The target is a CGNR zinc finger domain-containing protein from an unclassified Rhizobium. The site considered here is a helical surface on which small and large nonpolar side chains lie among polar and acidic ones.

Target sequence: MAKSVEDMRLSGGHPALDFVNTVDSRRNRWGPDFLTDYVDLITFSRRVDLVSDAQAAGLTQMAKENPAAAATALEASVELRECLYRVFLNEDAGGKPKMDDIAYIGAVATSARGRQVFTQRSAAWTWAHEIETPADLVHVLSSSAAELLETRSERRPVKECKGDNCGWLFLDRSKGGRRIWCSEESCGVHSRVKKFRSS

The binder is a nanobody, with this starting sequence: QVQLVESGGGLVQPGGSLRLSCAASRSINPNIRAGWYRQAPGKERESVASHYGGRVTIYADSVKGRFTISRDNAKNTVYLQMNSLKPEDTAVYYCTTLDLGSLVRSWGQGTQVTVSS

The predicted pose of the binder on its target:
Amino acid sequence: MAKSVEDMRLSGGHPALDFVNTVDSRRNRWGPDFLTDYVDLITFSRRVDLVSDAQAAGLTQMAKENPAAAATALEASVELRECLYRVFLNEDAGGKPKMDDIAYIGAVATSARGRQVFTQRSAAWTWAHEIETPADLVHVLSSSAAELLETRSERRPVKECKGDNCGWLFLDRSKGGRRIWCSEESCGVHSRVKKFRSS
Amino acid sequence: QVQLVESGGGLVQPGGSLRLSCAASRSINPNIRAGWYRQAPGKERESVASHYGGRVTIYADSVKGRFTISRDNAKNTVYLQMNSLKPEDTAVYYCTTLDLGSLVRSWGQGTQVTVSS
């Protein structure tokens, strides 16, 4: 099984859900948190294409130059991740999210929008994140999460994986909306070994 | 980093009122979220009220209509007005700020509020 952000499955269907899934299990406290230091956050963010290779290298250097800022950013990222977990878990349950979680996500994402610059990429103009401090990686993550929340009426629902030792969150893009595992190849196979096989 | 000092706690009868104050060591600008948390004995710290830049205020369901967060930027002070106090409001109340740019969070030392007959 995965031991790090480098090895973990990217089964969420969106970078913000993969971020929530940076723990071995949401149902079991025996598996590790995959975010053990700021470099893990950089590695994760690169894997999900939220930062470029050049940006990841720059963030690595910033963390070496200012370990306190990197540690603060890691703590903030974990707080954001847990807020997102509660909010999206409530989406699956049909419940109301805690307004403090929504307010935290929104406040960080609003700050993130204020740190974007309007720049030209090829023939198109776009908003790009300005990466100047270790905290800016958390701003990038919050912006990705806010996009997922903003598009709720147009996207598929977020669901909790029904695997016994999983509980990861994923977008159910299946045609019938009946997907119950974040990964057929892991959680689906494990559940069928415990129950009658389907043919 | 902002230093925060709470005051205004104390013993009050059920139905009474208190106003908590939180003095900040430097200016509280619009990019700083201010809030109040509380922790009762044996319980986890919980959010009570949050104030971002003067436009968004969030209250725990248990205090809505009874508590009001506000700020006085000229005095670098955040307030929590607590009315219709109940025994279940008994807790240590903490002022907190979050700088939304650096993501540095600051906490005060806390002030005790006891609601008892």

Residues are numbered sequentially along each chain, without an antibody numbering scheme. None of these nanobodies has been made or assayed, so all structures and binding effects are predictions.

In the starting model, the binder's CDR3 loop supplies much of the interface. Its Leu98 rests on target Tyr104, while its Leu100 touches target Ala107 and forms backbone hydrogen bonds to Ser111 and His139. Binder Leu103 lies among target Ala76, Val108, Ala135 and Val138, and binder Arg105 pairs with target Glu79. In CDR2, Ile58 covers target Met99 and Ala103. Target Asp100 receives a salt bridge from CDR1 Arg33 and a hydrogen bond from framework Ser47. Each round modifies the best design so far, called the incumbent, and is judged against it.

## Round 1: Positions 100 and 101

The CDR3 pair L100F + G101D is predicted to improve binding greatly, and the variant becomes the incumbent. Binder Phe100 keeps the backbone hydrogen bonds of the leucine, but its ring reaches target Tyr104 and Val108 as well as Ala107. Where glycine only grazed the surface, binder Asp101 forms a hydrogen bond to target Ser111.

CDR1 also responds: its Asn31 gains hydrogen bonds to target Ser111 and the Ala107 backbone, and its Arg33 gains a salt bridge to target Glu79. Binder Ser47 and Leu103 give up their contacts with target Asp100 and Val108, respectively. Broader packing and added polar contacts plausibly account for the gain, though neither substitution can be credited separately.

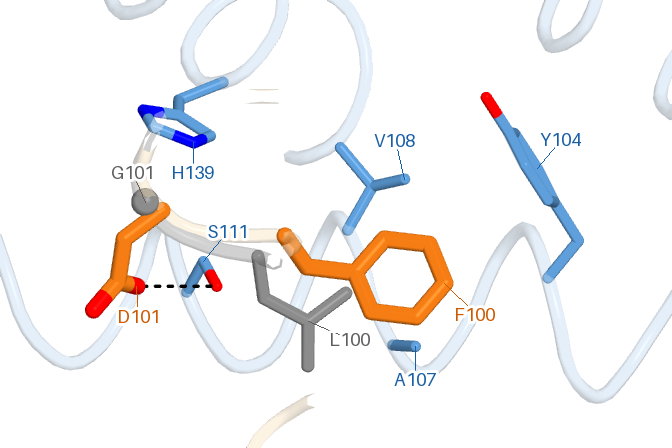
L100F + G101D near target Tyr104, Ala107, Val108 and Ser111, with old side chains in gray, new ones in orange and target residues in blue. The close-ups each come from a single predicted structure, whose polar contacts are dashed; the text counts only contacts that most of the models share.

## Round 2: Threonine at 101

D101T scores far below the incumbent and is discarded. The model cannot place this variant reliably, so there are no new contacts to interpret. Threonine can form hydrogen bonds, but its short, branched, uncharged side chain may be unable to engage target Ser111 as aspartate does.

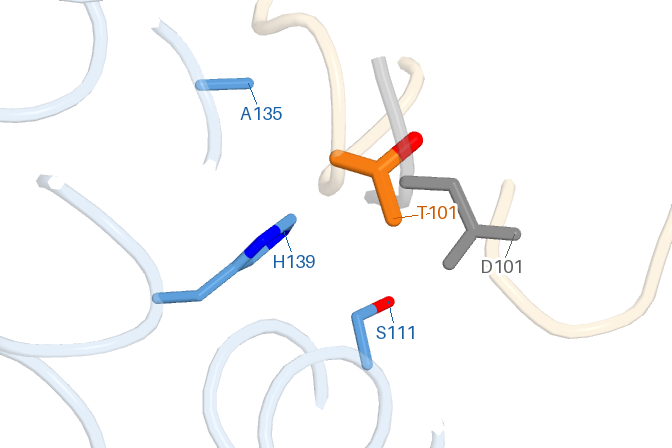
D101T superimposed on the earlier design's pose, beside target Ser111, Ala135 and His139.

## Round 3: Isoleucine at 103

L103I is predicted to be strongly deleterious, and leucine stays. The isoleucine still meets target Ala135 and Val138 but exchanges Ala76 for Thr72. In CDR2, Tyr52 loses a hydrogen bond to target Asp100, while Val56 picks up target Met99. Leucine and isoleucine are isomers, so the result suggests that shape matters here: moving the branch toward the backbone may alter how the loop sits.

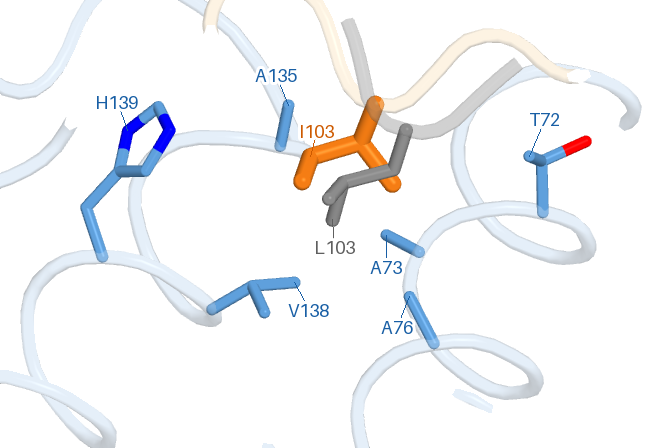
L103I among target Thr72, Ala76, Ala135 and Val138.

## Round 4: Lysine at 105

With R105K, the nanobody is more likely to bind, by the model, and this CDR3 substitution is carried forward. Lysine forms a salt bridge with target Glu79, just as arginine did. Either positive side chain complements the carboxylate, and the contacts do not explain the preference for lysine.

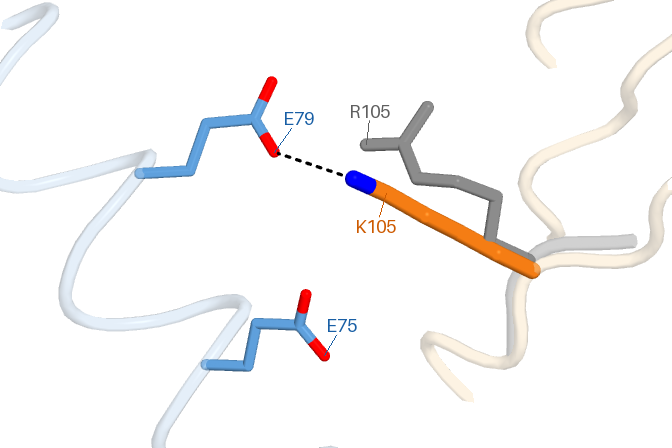
R105K alongside target Glu75 and Glu79.

## Round 5: Phenylalanine at 103

L103F is predicted to be roughly neutral and is not adopted. The ring retains leucine's contacts with target Ala76, Ala135 and Val138 and adds Val108 and His139. However, binder Asp101 loses a backbone hydrogen bond to target Ser111, and binder Lys105 loses its salt bridge. The extra packing appears to be offset by weaker polar interactions on either side.

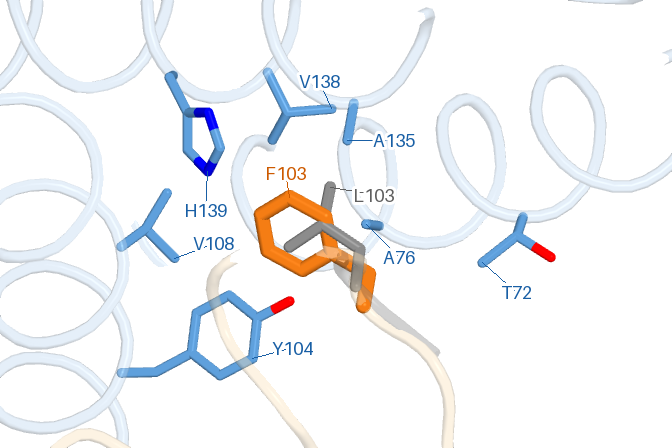
L103F with target Ala76, Val108, Ala135, Val138 and His139.

## Round 6: Arginine at 103

L103R is predicted to impair binding severely, leaving the incumbent in place. No dependable binding geometry emerges. The leucine it replaces lies against target Ala76, Ala135 and Val138, whose side chains cannot compensate a charge, so the cost of removing water from arginine is a likely cause.

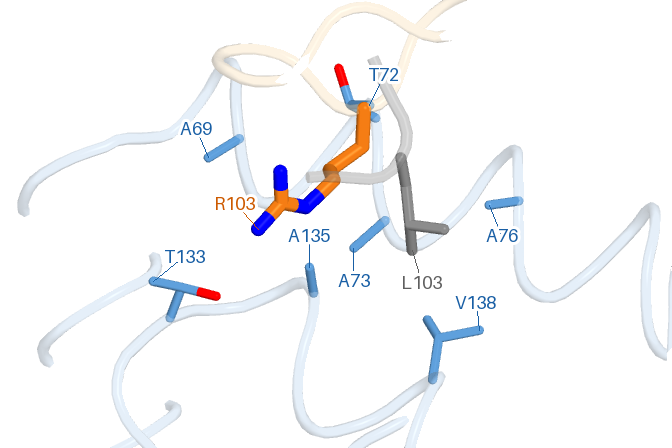
L103R overlaid on the earlier design's pose, near target Thr72, Ala76, Ala135 and Val138.

## Round 7: Valine at 58

In CDR2, I58V scores about level with the incumbent, which is retained. Valine is one carbon smaller than isoleucine, yet it touches the same target residues, Met99 and Asp100. The extra carbon seems to contribute little, provided that a branched nonpolar side chain remains.

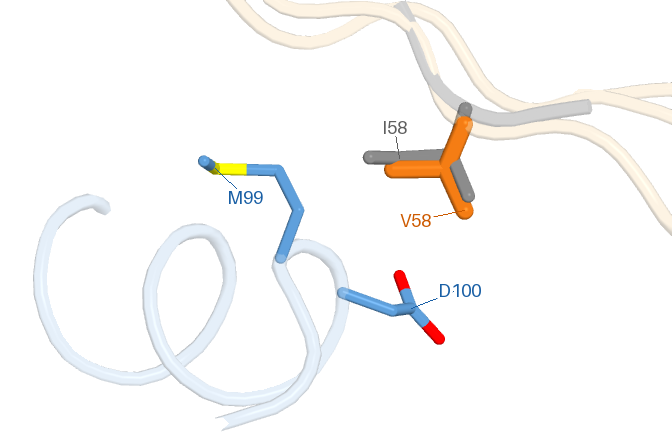
I58V next to target Met99 and Asp100.

## Round 8: Positions 52 and 98

The model finds Y52Q + L98Q much less likely to bind, and the pair is dropped. In the incumbent, binder Tyr52 lies across target Ala103, Tyr104 and Ala107 and hydrogen-bonds to Asp100. Glutamine keeps only the Ala107 contact. In CDR3, Gln98 scarcely reaches target Tyr104, on which leucine rested.

Binder Asn31 also loses its hold on target Thr110 and the Ala107 backbone, and binder Arg33 parts from target Glu79. Flexible polar side chains probably cover this surface poorly, but the loss cannot be apportioned between the two.

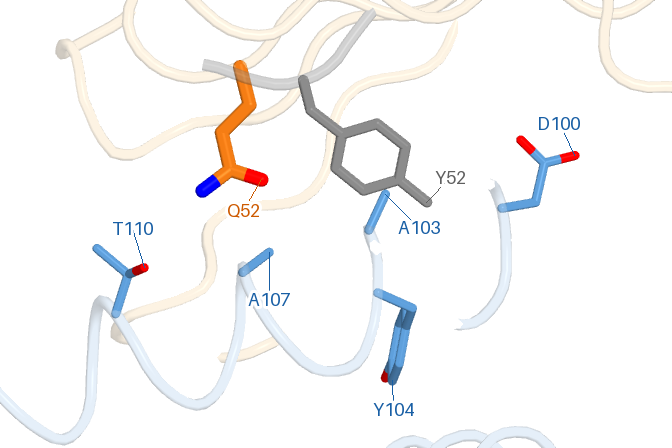
Y52Q with target Asp100, Ala103, Tyr104 and Ala107.

## Round 9: Positions 56 and 103

V56I + L103F has little predicted effect, so neither substitution is kept. In CDR2, Ile56 settles against target Ala103, which valine hardly reached. Binder Phe103 repeats the exchange seen in round 5, gaining target Val108 and His139 while the binder loses the Asp101 backbone hydrogen bond and the Lys105 salt bridge.

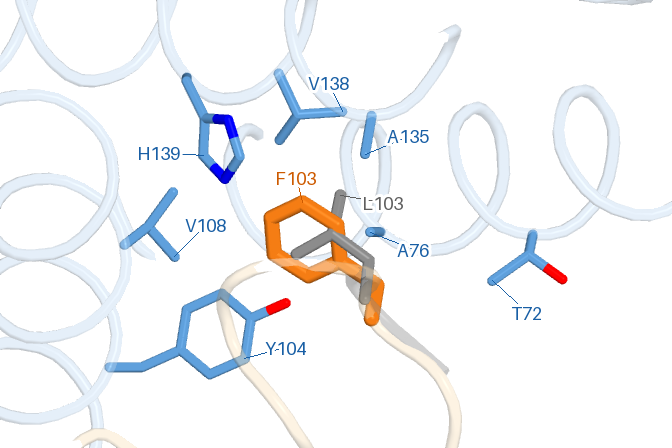
L103F amid target Ala76, Val108, Ala135, Val138 and His139.

## Round 10: Isoleucine at 56

On its own, V56I is predicted to be about neutral, and the incumbent stands. The longer side chain turns glancing contacts with target Met99 and Ala103 into closer packing. Together with round 7, this suggests that the region around target Met99 tolerates small changes in aliphatic size without rewarding them.

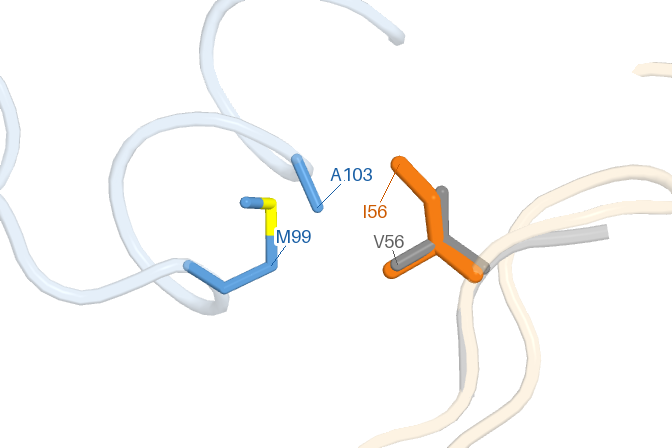
V56I beside target Met99 and Ala103.

## Round 11: Leucines at 100 and 101

F100L + D101L scores far below the incumbent and is set aside. Binder Leu100 preserves the backbone hydrogen bonds and the contact with target Ala107, but no longer reaches Tyr104 or Val108. Binder Leu101 merely brushes the target, without aspartate's hydrogen bonds to Ser111.

Binder Asn31 loses target Ala107, Thr110 and Ser111, although binder Ile58 regains target Ala103. The pattern largely reverses round 1 and suggests that this part of CDR3 helps to position CDR1.

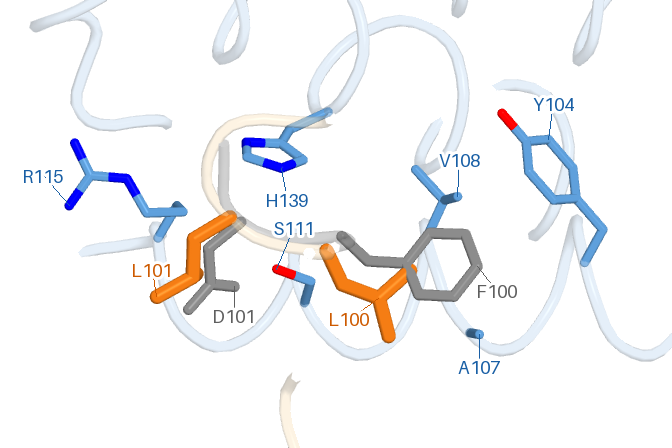
F100L + D101L near target Tyr104, Ala107, Val108, Ser111 and Arg115.

## Round 12: Positions 52 and 103

Y52P + L103V is predicted to be highly deleterious and is not retained. The variant's placement on the target is uncertain, so any explanation rests on chemistry. Proline lacks tyrosine's aromatic ring and hydroxyl and constrains the CDR2 backbone. Valine is shorter than leucine and branches like the isoleucine of round 3. Either change, or both, could be responsible.

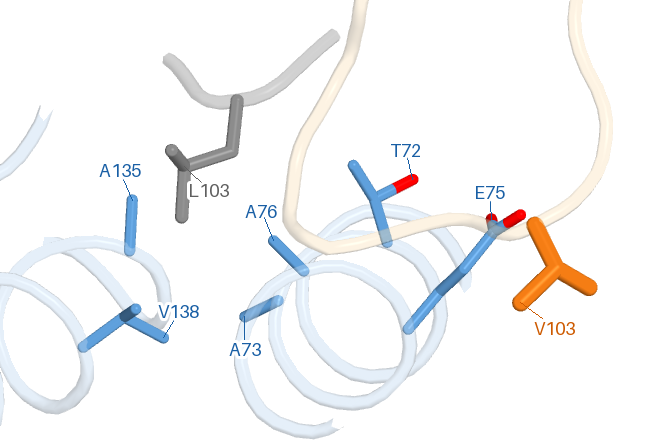
L103V mapped onto the earlier design's pose, with target Thr72, Ala76, Ala135 and Val138.

## Round 13: Tyrosine at 100

F100Y is predicted to impair binding greatly, so phenylalanine remains. The local contacts do not show why: tyrosine still meets target Tyr104, Ala107 and Val108, with the same backbone hydrogen bonds. Elsewhere, binder Asn31 loses target Thr110 and the Ala107 backbone, and binder Tyr52 loses its hydrogen bond to target Asp100. Accommodating the added hydroxyl may displace the neighboring loops.

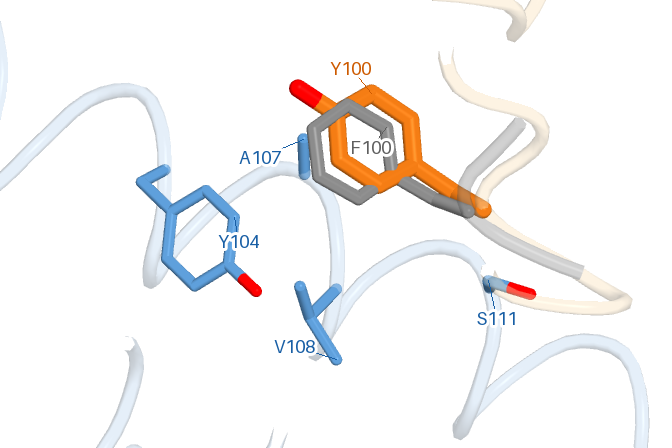
F100Y against target Tyr104, Ala107, Val108 and Ser111.

## Round 14: Aromatic residues at 100 and 101

By the model, F100W + D101F makes binding far less likely, and the incumbent is unchanged. Binder Trp100 keeps the contacts of phenylalanine. Binder Phe101 lies against target Ser111 and Arg115 and makes a backbone hydrogen bond to His139, but aspartate's bonds to Ser111 disappear.

In CDR1, Asn31 separates from target Ala107 and Thr110, and Arg33 from target Glu79. The added bulk may disrupt these polar interactions, though the round does not isolate either substitution.

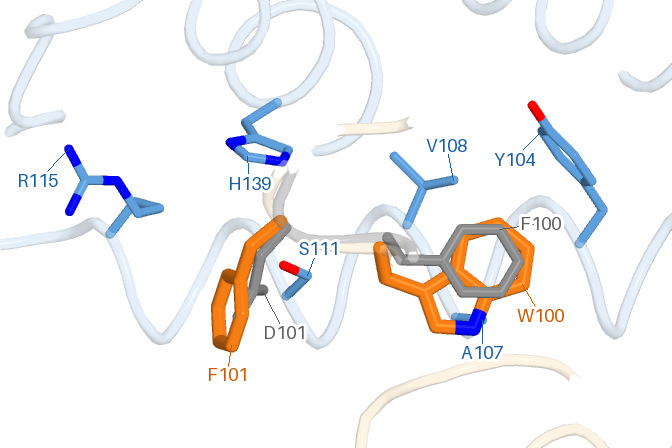
F100W + D101F with target Tyr104, Ala107, Ser111, Arg115 and His139.

## Round 15: Isoleucine at 100

The F100I variant scores far below the incumbent and goes no further. Isoleucine holds on to target Ala107 and the backbone hydrogen bond to His139, but loses Tyr104, Val108 and the bond to Ser111. As in round 11, binder Asn31 loses its contacts while binder Ile58 gains target Ala103. A compact aliphatic group apparently cannot span the surface that the phenyl ring covers.

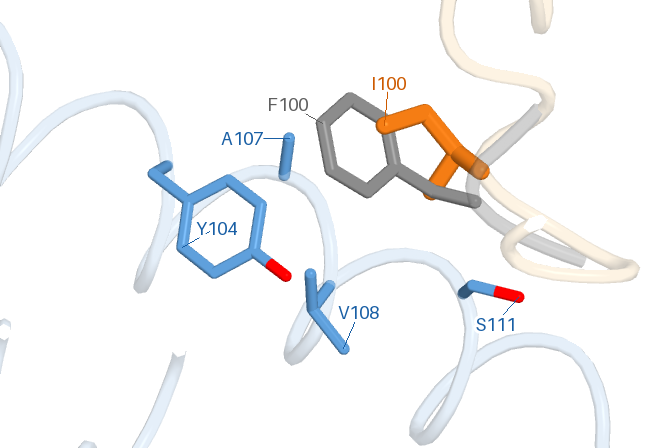
F100I beside target Tyr104, Ala107, Val108 and Ser111.

## Round 16: Positions 31 and 100

A strongly deleterious effect is predicted for N31T + F100M, which is rejected. In the incumbent, binder Asn31 touches target Thr110 and hydrogen-bonds to Ser111 and the Ala107 backbone, whereas threonine makes no persistent contact. Binder Met100 keeps the backbone hydrogen bonds and reaches target Ala107 and Val108, but misses Tyr104. Loss of the amide, the ring or both may explain the result.

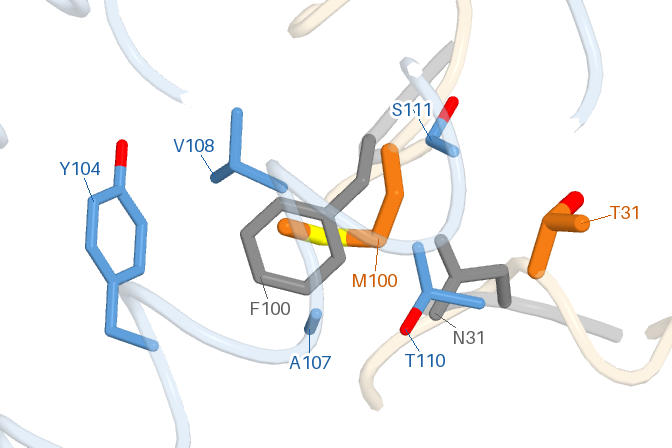
N31T + F100M near target Tyr104, Ala107, Val108, Thr110 and Ser111.

## Round 17: Arginine at 58

I58R is predicted to impair binding sharply, and isoleucine is kept. Arginine touches target Asp100 without forming a salt bridge and gives up Met99. Binder Tyr52 loses its hydrogen bond to that aspartate, and binder Asn31 loses target Ala107 and Thr110. The long, charged side chain seems to disturb existing contacts despite the opposite charge nearby.

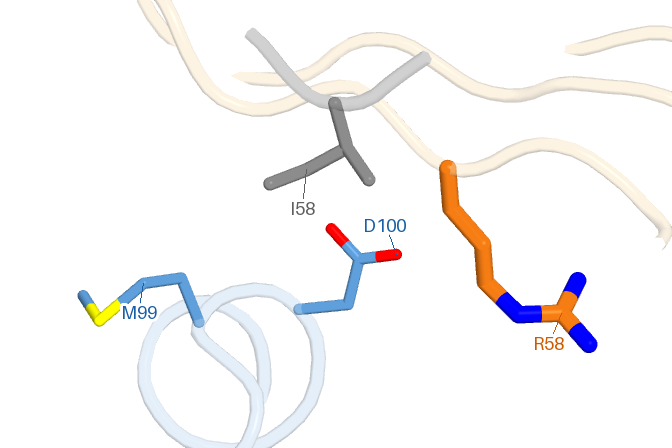
I58R alongside target Met99 and Asp100.

## Round 18: Positions 52 and 58

Y52V + I58Y scores below the incumbent and is not carried forward. Binder Val52 touches only target Ala103, losing Tyr104, Ala107 and the hydrogen bond to Asp100. Binder Tyr58 skims target Asp100 and no longer covers Met99. A tyrosine at 58 apparently does not replace the one at 52, although the separate effects are unknown.

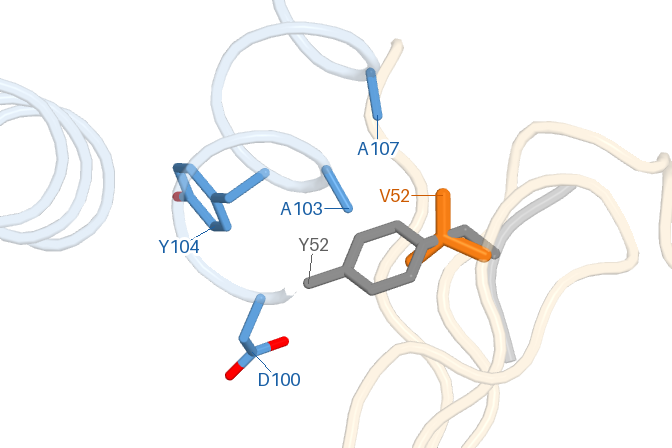
Y52V with target Asp100, Ala103, Tyr104 and Ala107.

## The resulting design

The best design is the incumbent established in round 4, which carries L100F + G101D + R105K. It scores far above the starting nanobody, and its interface is predicted with confidence.

Final sequence: QVQLVESGGGLVQPGGSLRLSCAASRSINPNIRAGWYRQAPGKERESVASHYGGRVTIYADSVKGRFTISRDNAKNTVYLQMNSLKPEDTAVYYCTTLDFDSLVKSWGQGTQVTVSS

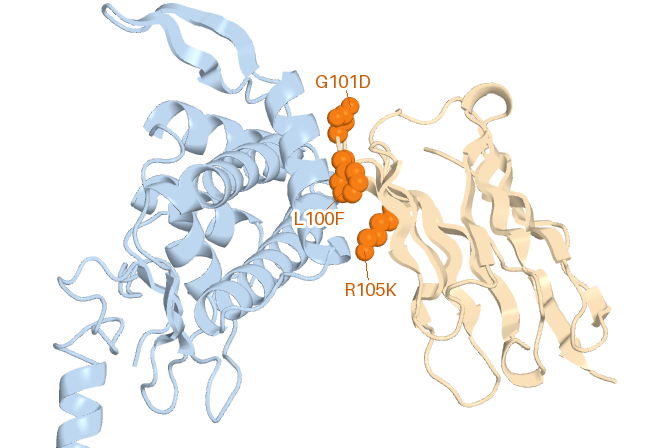
The whole final complex, with the target in pale blue, the binder in pale orange and the side chains of L100F + G101D + R105K as orange spheres.

The predictions favor an interface built on two aromatic binder residues. Phe100 covers target Tyr104, Ala107 and Val108, while Tyr52 covers target Ala103, Tyr104 and Ala107 and bonds to Asp100. Binder Leu98 adds nonpolar contact, and the short polar side chains of binder Asn31 and Asp101 engage target Ser111. The evidence for positions 31, 52 and 98 is less direct, because they are changed only in pairs.

Around this center, the model favors leucine at binder position 103, against target Ala76, Ala135 and Val138, with phenylalanine tolerated. It accepts valine or isoleucine at binder positions 56 and 58. At 105 it prefers lysine to arginine, joining binder Arg33 in pairing with target Glu79.

The predictions argue against arginine at binder positions 58 and 103, isoleucine at 103, threonine at 101, and even close relatives of phenylalanine at 100. They favor added packing where the surrounding hydrogen bonds and salt bridges, especially those to target Ser111 and Glu79, are preserved.